User: The target is a DUF4440 domain-containing protein from Sinomicrobium weinanense, possibly one domain of a longer protein: MLFFQANAQTELEEAKQVISESNDVYFRAFKEHNASIFVDRYAEDCLIMAPNSSSFEGHDGALDFFGIAYDTIGLRGGKFTTTNIYGLGDGYVVEEGLWESLDKDHKVFDKGKFLVLWKKTAKGWKMFRDSFSSDGKLN
The binder is a 63-residue minibinder, starting from this sequence: MNLKEKVLEALEEGKMSKEEAKEYLSSYKEELKEEFKKEFGEDNYRNQLLKFYSKALRIIRKK

The two are predicted to dock like this:
């Protein structure tokens, strides 16, 4: 019975599809000012590890992050470019990629790199650890 | 003390509830943005705002 190898490949294919769809929903949340569909991308026990800041913990943290990004930073859209996705069939998948942030005028105002650990939960694939850096100037 | 330091001090030392502290912080949103633009410039102020707000919200969560 070769179930482990088939399960690992099937799981990775499922995660890739969810990641692609979720990345589109991520920026739709900003376009529509919809905090709940943003927060729903994250696991209940997630961490968002922004550069030079404390981590944002759980769904409360994700809501805080969304509020700062939308209201204070002025994030209105963006683009994720996934560069690699890998997993071992153990309910975790890593996504690596590049990000760009857009303001209300569709102007790029920040960009960088990310590494996200996805977790398969009872509610589907969710972001468990979301770490990113900015390619901007150091202060 | 500059504005960001005054705001953080008030959050730490105040007797505000979590909800009151969030409203207090929110009331300075535009002033803080302008102070950060002056200090860090148009290209860098957003990253510094994110850093500041993550710290402020961590203080609020301790209440």
């Amino acid at each position: 019975m070769l179930f482990f190898q088939a399960n690992a490949q099937t799981e990775l294919e499922e995660a890739k599809q969810v990641i692609s769809e979720s990345n589109d929903v991520y920026f739709r949340a900003f376009k529509e000012h919809n905090a709940s569909i943003f927060v729903d991308r994250y696991a209940e026990d997630c961490l968002i590890m922004a550069p030079n800041s404390s981590s944002f913990e759980g769904h409360d943290g994700a809501l805080d992050f969304f509020g700062i990004a939308y209201d204070t930073i002025g994030l209105r859209g963006g683009k994720f470019t996934t560069t690699n996705i890998y997993g071992l069939g153990d309910g975790y998948v890593v996504e690596e990629g590049l990000w760009e942030s857009l303001d209300k005028d569709h102007k790029v105002f920040d960009k960088g790199k990310f590494l996200v650990l996805w977790k398969k939960t009872a509610k589907g694939w969710k972001m468990f650890r979301d770490s990113f850096s900015s390619d901007g100037k150091l202060n | 003390m500059n504005l960001k330091e005054k705001v953080l001090e008030a959050l730490e030392e105040g007797k505000m509830s979590k909800e009151e502290a969030k409203e207090y912080l929110s009331s300075y949103k535009e002033e803080l943005k302008e102070e950060f633009k002056k200090e860090f410039g148009e290209d860098n102020y957003r990253n510094q705002l994110l850093k500041f707000y993550s710290k402020a919200l961590r203080i609020i969560r301790k209440k």
Which part of the target is in play?

Advisor: The site combines helix residues (Asp60, Gly61, Asp64, Ile68, Asp71, Thr72, Ile73), strand residues (Phe109, Asp110, Ser134) and two loop stretches, Ala50 to Glu57 and Gly136 to Asn139. It offers acidic, greasy and polar surfaces. Structures and outcomes here are all computed, and none has been measured in a laboratory. The starting binder, which is the first current lead, has no reliably predicted placement on the target.

User: The first step puts methionine in place of Leu49 and serine in place of Arg58, both on the binder's third helix. How does it fare?

Advisor: It ranks about level with the current lead, which stays. Neither version is placed confidently, so the contacts can't explain the result.

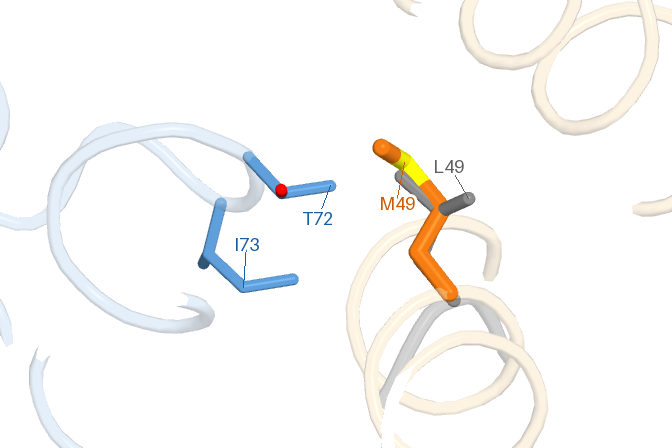
Methionine in place of the binder's Leu49, near target Thr72 and Ile73, with the old side chain in gray, the new one in orange and target residues in blue. Here and below, any dashes link polar atoms that lie close in one sampled model; the text follows the consensus of the predictions, so the two can differ.

User: What about serine in place of Lys33 on helix 2, with arginine in place of Asn47 and tyrosine in place of Leu49 on helix 3?

Advisor: This trio ranks worse, so the lead is unchanged. There is still no dependable placement before or after, and three substitutions made together can't be told apart.

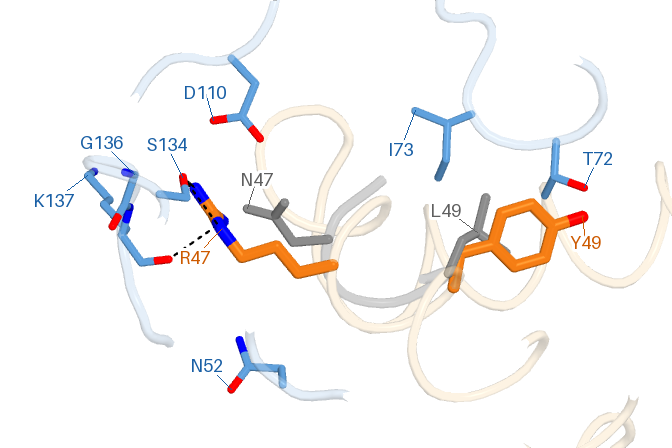
Arginine in place of the binder's Asn47 and tyrosine in place of Leu49, with target residues including Asn52, Thr72, Asp110 and Lys137.

User: Next, three helix 3 substitutions: glutamate in place of Arg46, lysine in place of Leu49 and lysine in place of Ser54.

Advisor: The variant underperforms the current lead in silico and is dropped. Residue 46 goes from positive to negative, while 49 and 54 each gain a positive charge. Without a trusted pose, no single change can be blamed.

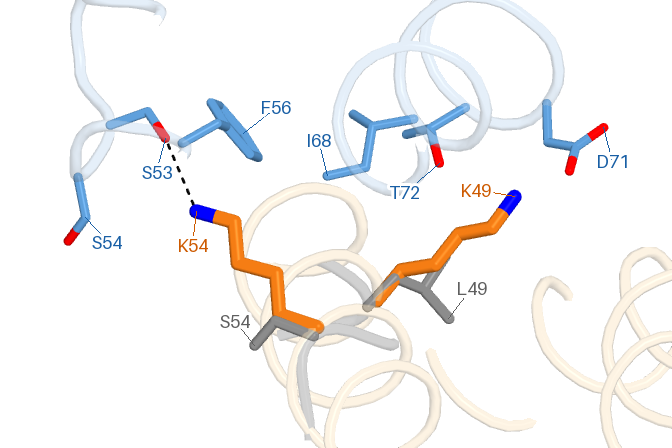
Lysine in place of the binder's Ser54 and of Leu49, near target Phe56, Ile68, Asp71 and Thr72, with the old binder laid onto the new pose.

User: And valine in place of Arg46, on its own?

Advisor: Worse again, and here the substitution stands alone. Valine gives up arginine's charge and hydrogen-bonding ability, which may matter, though no reliable contacts exist to confirm it. Arg46 stays.

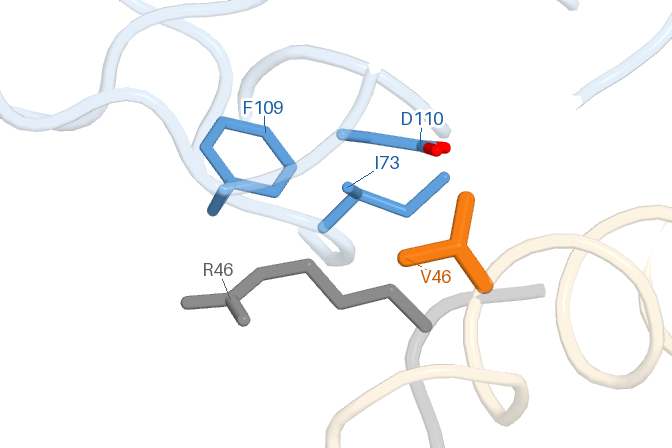
Valine in place of the binder's Arg46, near target Ile73, Phe109 and Asp110.

User: Now helix 2: arginine in place of Lys29.

Advisor: No real difference in rank, so the lead keeps its lysine. Both side chains are long and positively charged, which fits a neutral result, but neither has a confident placement.

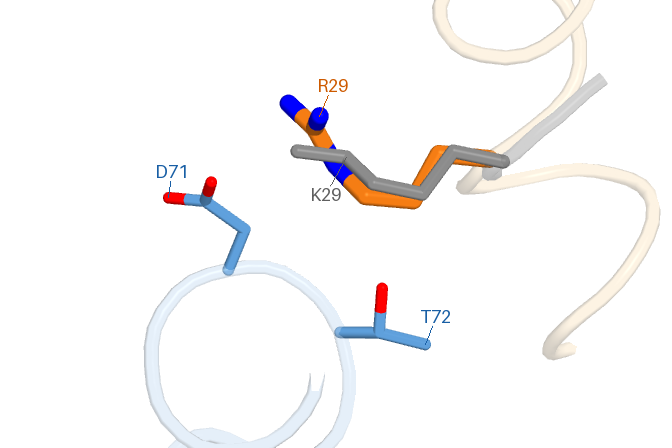
Arginine in place of the binder's Lys29, near target Asp71 and Thr72.

User: The next step puts lysine in place of both Arg58 and Arg61, towards the end of helix 3.

Advisor: It outperforms the current lead in silico and becomes the new one. A pose can now be read: Lys61 forms salt bridges with the target's Asp60 and Asp64, while Lys58 makes only slight contact with the target's Ser54. Opposite charges plausibly help at 61, but arginine is positive too, so charge alone doesn't explain the gain. The two changes aren't separated.

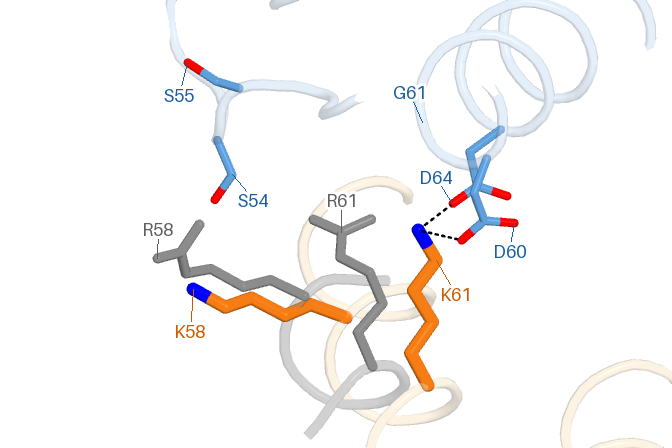
Lysine in place of the binder's Arg61 and Arg58, near target Ser54, Asp60 and Asp64.

User: From that lead, what does asparagine in place of Tyr53, midway along helix 3, do?

Advisor: It ranks far worse and is rejected. Tyr53 rests against the target's Ile68 and Thr72; with asparagine, the confident placement disappears. The likely reason is that a small polar side chain can't replace an aromatic ring beside isoleucine.

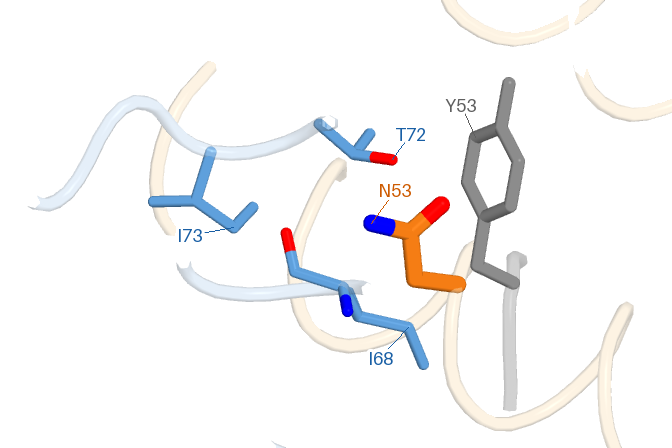
Asparagine in place of the binder's Tyr53, near target Ile68, Thr72 and Ile73, with the variant laid onto the earlier design's pose.

User: Then three at once: arginine in place of Lys29, glutamate in place of Asp43 in the loop before helix 3, and phenylalanine in place of Tyr53.

Advisor: The combination ranks far better and is carried forward. Lys29 had only grazed the target's Asp71; Arg29 lies against Asp71 and Thr72 and hydrogen-bonds to Thr72. Phe53 keeps the contacts with Ile68 and Thr72, so the ring's hydroxyl seems dispensable. Residue 43 has no steady target contact either way, and the binder's Lys33 now touches Thr72. Credit belongs to the set.

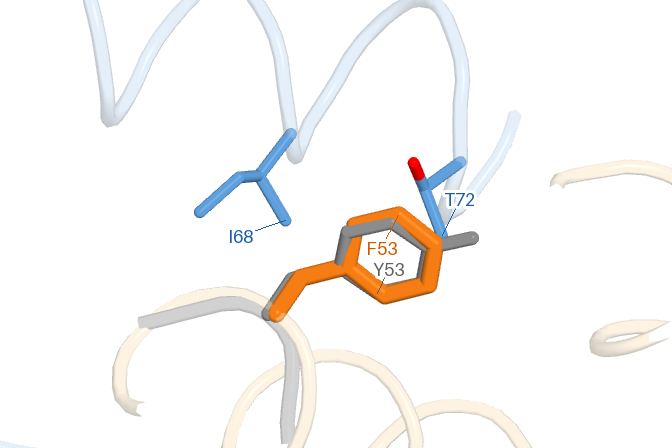
Phenylalanine in place of the binder's Tyr53, near target Ile68 and Thr72.

User: Suppose valine goes in place of Leu49 and isoleucine in place of Phe53.

Advisor: That pair ranks far worse, and the lead stands. Leu49 had been resting on the target's Thr72, and Phe53 on Ile68 and Thr72; the variant has no trustworthy pose. Both replacements are still greasy, so hydrophobicity alone is apparently not enough. Lost size or aromaticity may be to blame, at either position.

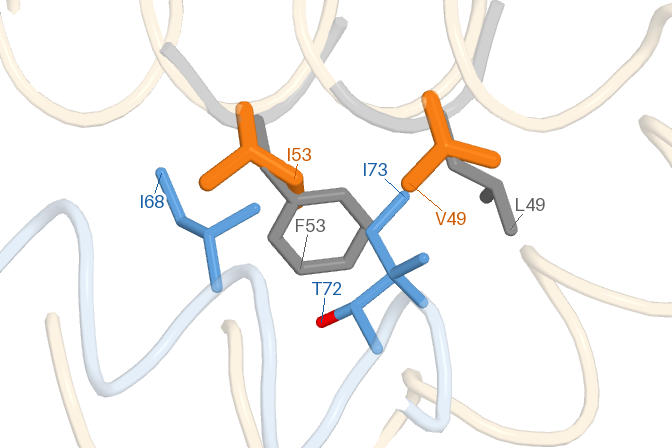
Valine in place of the binder's Leu49 and isoleucine in place of Phe53, near target Ile68, Thr72 and Ile73.

User: Histidine in place of Leu49 and methionine in place of Phe53?

Advisor: Also far worse, with the same loss of a confident placement, so neither is kept. Histidine is more polar than leucine, and methionine lacks phenylalanine's ring. Either could be responsible.

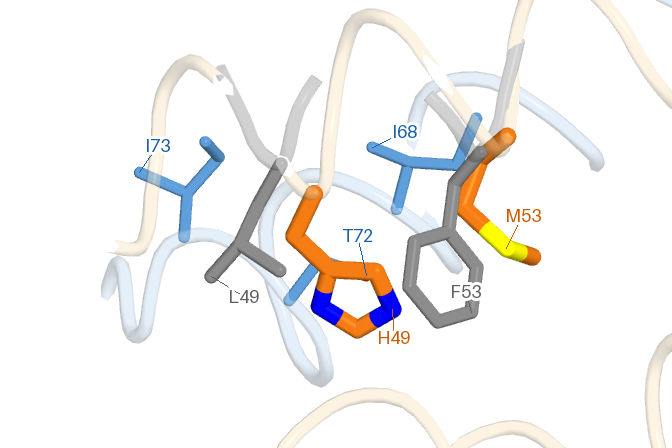
Methionine in place of the binder's Phe53 and histidine in place of Leu49, near target Ile68, Thr72 and Ile73.

User: Further along helix 3, how about threonine in place of Leu57?

Advisor: It comes out about even, and Leu57 remains. Leucine touches the target's Asp64 and Ile68; threonine keeps only Asp64, and the binder's Lys33 loses its contact with Thr72. The position seems tolerant, perhaps because its neighbor Asp64 is charged rather than greasy.

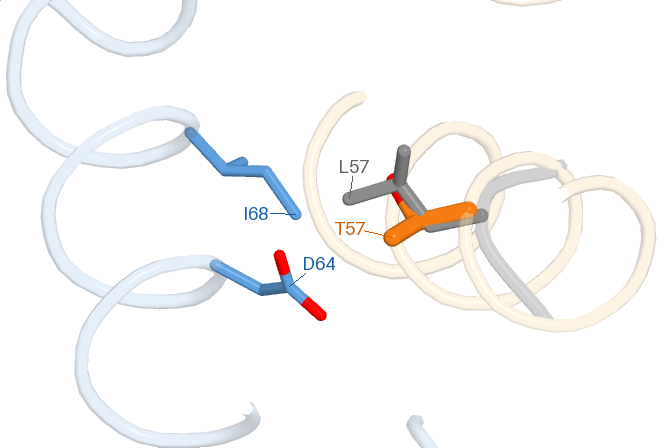
Threonine in place of the binder's Leu57, near target Asp64 and Ile68.

User: Histidine in place of Asn47, near the start of helix 3?

Advisor: This one outperforms the current lead in silico and replaces it. Asn47 only brushed the target's Asn52. His47 instead hydrogen-bonds to Asp110 and lies against Asp110 and Leu138. A larger side chain that can still hydrogen-bond plausibly suits this spot. The binder's Ser54 also gains a hydrogen bond to the backbone of the target's Ser54.

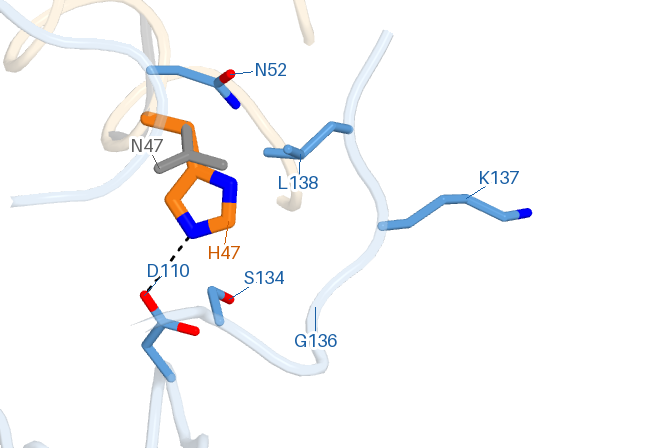
Histidine in place of the binder's Asn47, near target Asn52, Asp110 and Leu138.

User: Back on helix 2, what follows from serine in place of Arg29?

Advisor: A far worse rank, so Arg29 is retained. Its contacts with Asp71 and Thr72, including the hydrogen bond to Thr72, shrink to a faint touch on Thr72. Serine is probably too short, and it has no charge to offer near Asp71.

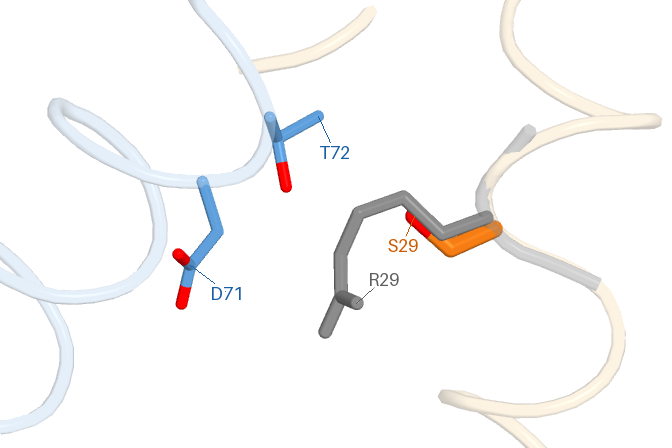
Serine in place of the binder's Arg29, near target Asp71 and Thr72.

User: Methionine in place of the binder's Ser54?

Advisor: It ranks far worse and isn't adopted. Methionine still meets the target's Ser54 and Phe56, and the binder's Leu50 even gains contact with Ile68, but the hydrogen bond to the backbone of the target's Ser54 is gone. Losing that polar link is a plausible cause.

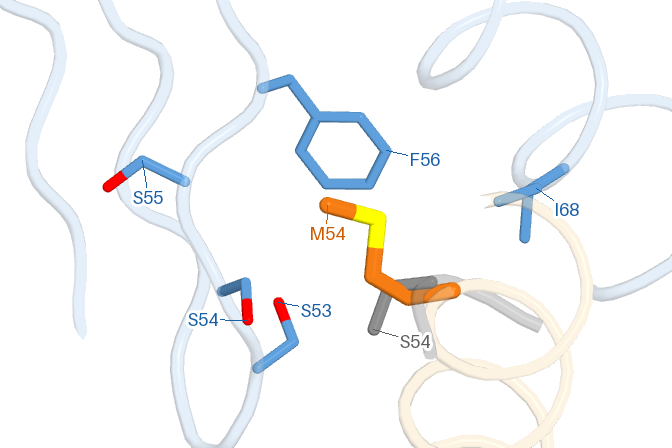
Methionine in place of the binder's Ser54, near target Ser54, Phe56 and Ile68.

User: In the loop before helix 3, serine in place of Asn44.

Advisor: The variant ranks better and is now the current lead. Asn44 skimmed Lys137, Leu138 and Asn139 of the target; Ser44 hydrogen-bonds to the backbone of Lys137 and rests on Asn139. Two neighbors also gain backbone hydrogen bonds, His47 to Lys137 and Gln48 to Leu138. A small polar residue seems to fit well against this loop.

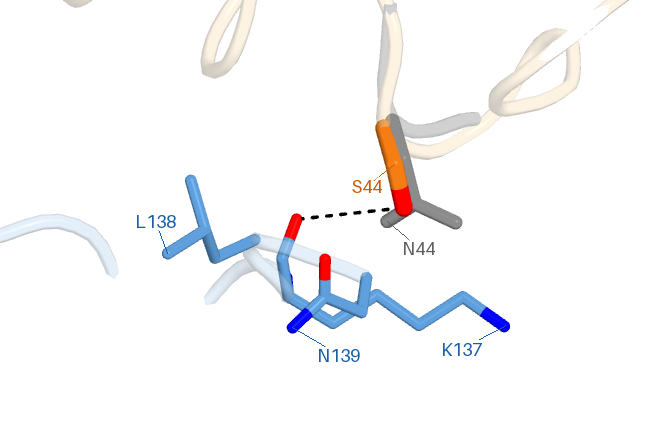
Serine in place of the binder's Asn44, near target Lys137, Leu138 and Asn139.

User: Would arginine in place of His47 change anything?

Advisor: Barely: the rank is about the same, and His47 stays. Arginine forms a salt bridge with Asp110 and keeps the hydrogen bond to the backbone of Lys137, but gives up histidine's hydrogen bond to Ser134 and its contact with Leu138. The gain in charge may roughly offset those losses.

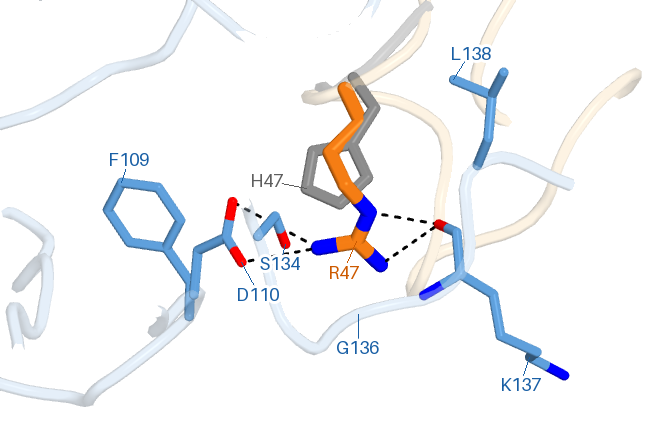
Arginine in place of the binder's His47, near target Asp110, Ser134, Lys137 and Leu138.

User: Phenylalanine in place of Met16, in an early loop, together with arginine in place of Lys61?

Advisor: The pair is on a par with the lead, which is kept. Residue 16 has no steady target contact in either form, and lysine and arginine both form a salt bridge with Asp64. Equal charge at 61 fits the even result.

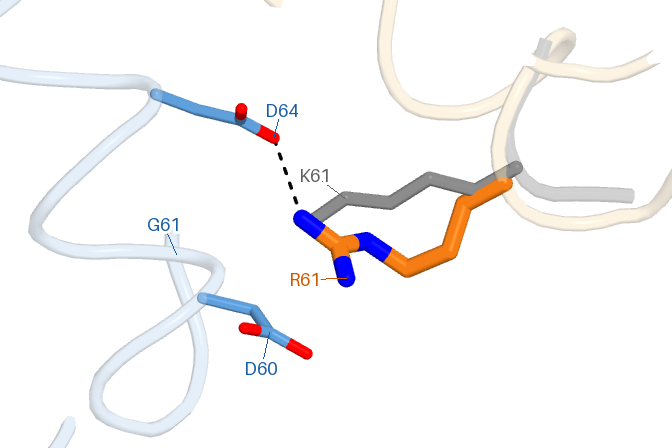
Arginine in place of the binder's Lys61, near target Asp60, Gly61 and Asp64.

User: What of proline in place of Glu43 and glutamine in place of Lys51?

Advisor: They rank far worse together, and both are discarded. Glu43 had lightly touched the target's Lys137, and Lys51 had rested on Asn52; afterwards no placement is dependable. Each substitution removes a charge, but the step can't show which one does the damage.

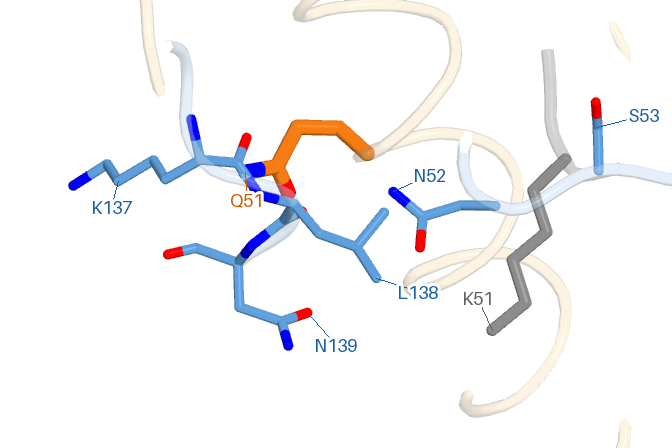
Glutamine in place of the binder's Lys51, near target Asn52, Lys137 and Asn139, with the variant laid onto the earlier design's pose.

User: And arginine in place of Lys22 on helix 2, with valine in place of Leu57 on helix 3?

Advisor: The two outperform the current lead in silico and are carried forward. Lys22 had no steady contact, whereas Arg22 forms a salt bridge with the target's Asp64. Val57 keeps leucine's contact with Asp64 but not the one with Ile68. Glu43 also gains a salt bridge with Lys137. The added charge pairing is a reasonable explanation, though the substitutions aren't separated.

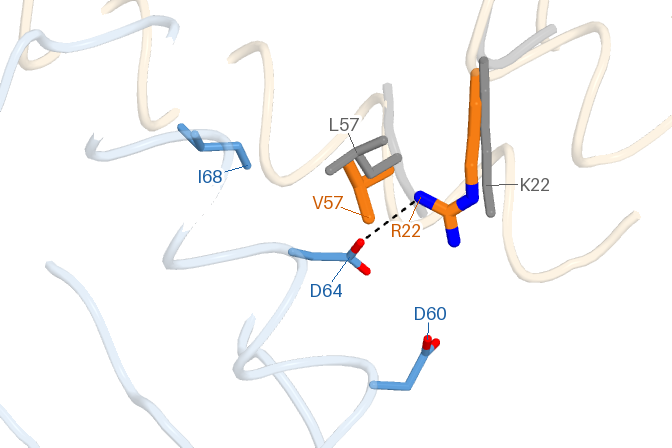
Valine in place of the binder's Leu57 and arginine in place of Lys22, near target Asp60, Asp64 and Ile68.

User: Which design is best overall?

Advisor: The one from that last step. It ranks far better than the start, and its predicted interface is confident.
Final design: MNLKEKVLEALEEGKMSKEEAREYLSSYREELKEEFKKEFGEESYRHQLLKFFSKAVKIIKKK

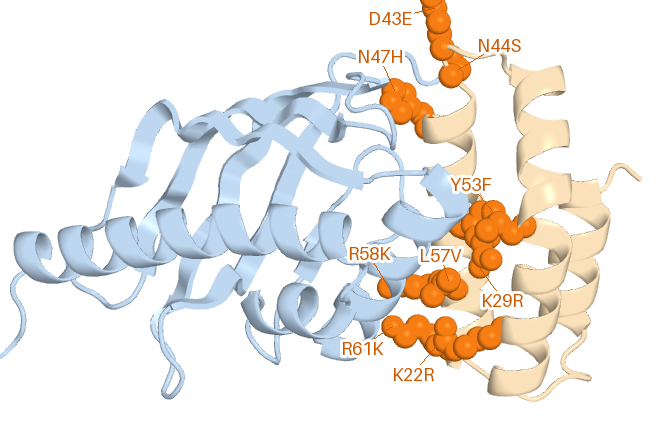
The whole final complex, with the target in pale blue, the binder in pale orange and the side chains that differ from the start as orange spheres.

User: So what does this target want from a binder?

Advisor: The predictions favor an aromatic residue at binder position 53, against Ile68 and Thr72. Asparagine alone fails there, while isoleucine and methionine fail only alongside changes at 49. Leucine is the safest choice at 49, though no step tests it alone once a pose exists.

Around the target's acidic residues, they favor long, positive side chains: Arg29 by Asp71 and Thr72, Arg22 by Asp64, and lysine or arginine at 61 by Asp60 and Asp64. Arg46 is also worth keeping; in the final model it hydrogen-bonds to the backbone of Ile73 and touches Phe109.

Against the loops, polar side chains do well: serine at 44 and 54, and histidine or arginine at 47, near Asp110. Glu43 pairs with the target's Lys137. Position 57 is more forgiving, accepting leucine, threonine or valine.

What to avoid is a short side chain at 29, methionine at 54, or loss of the ring at 53. Proline at 43 and glutamine at 51 are also poor bets, though they were only tried together.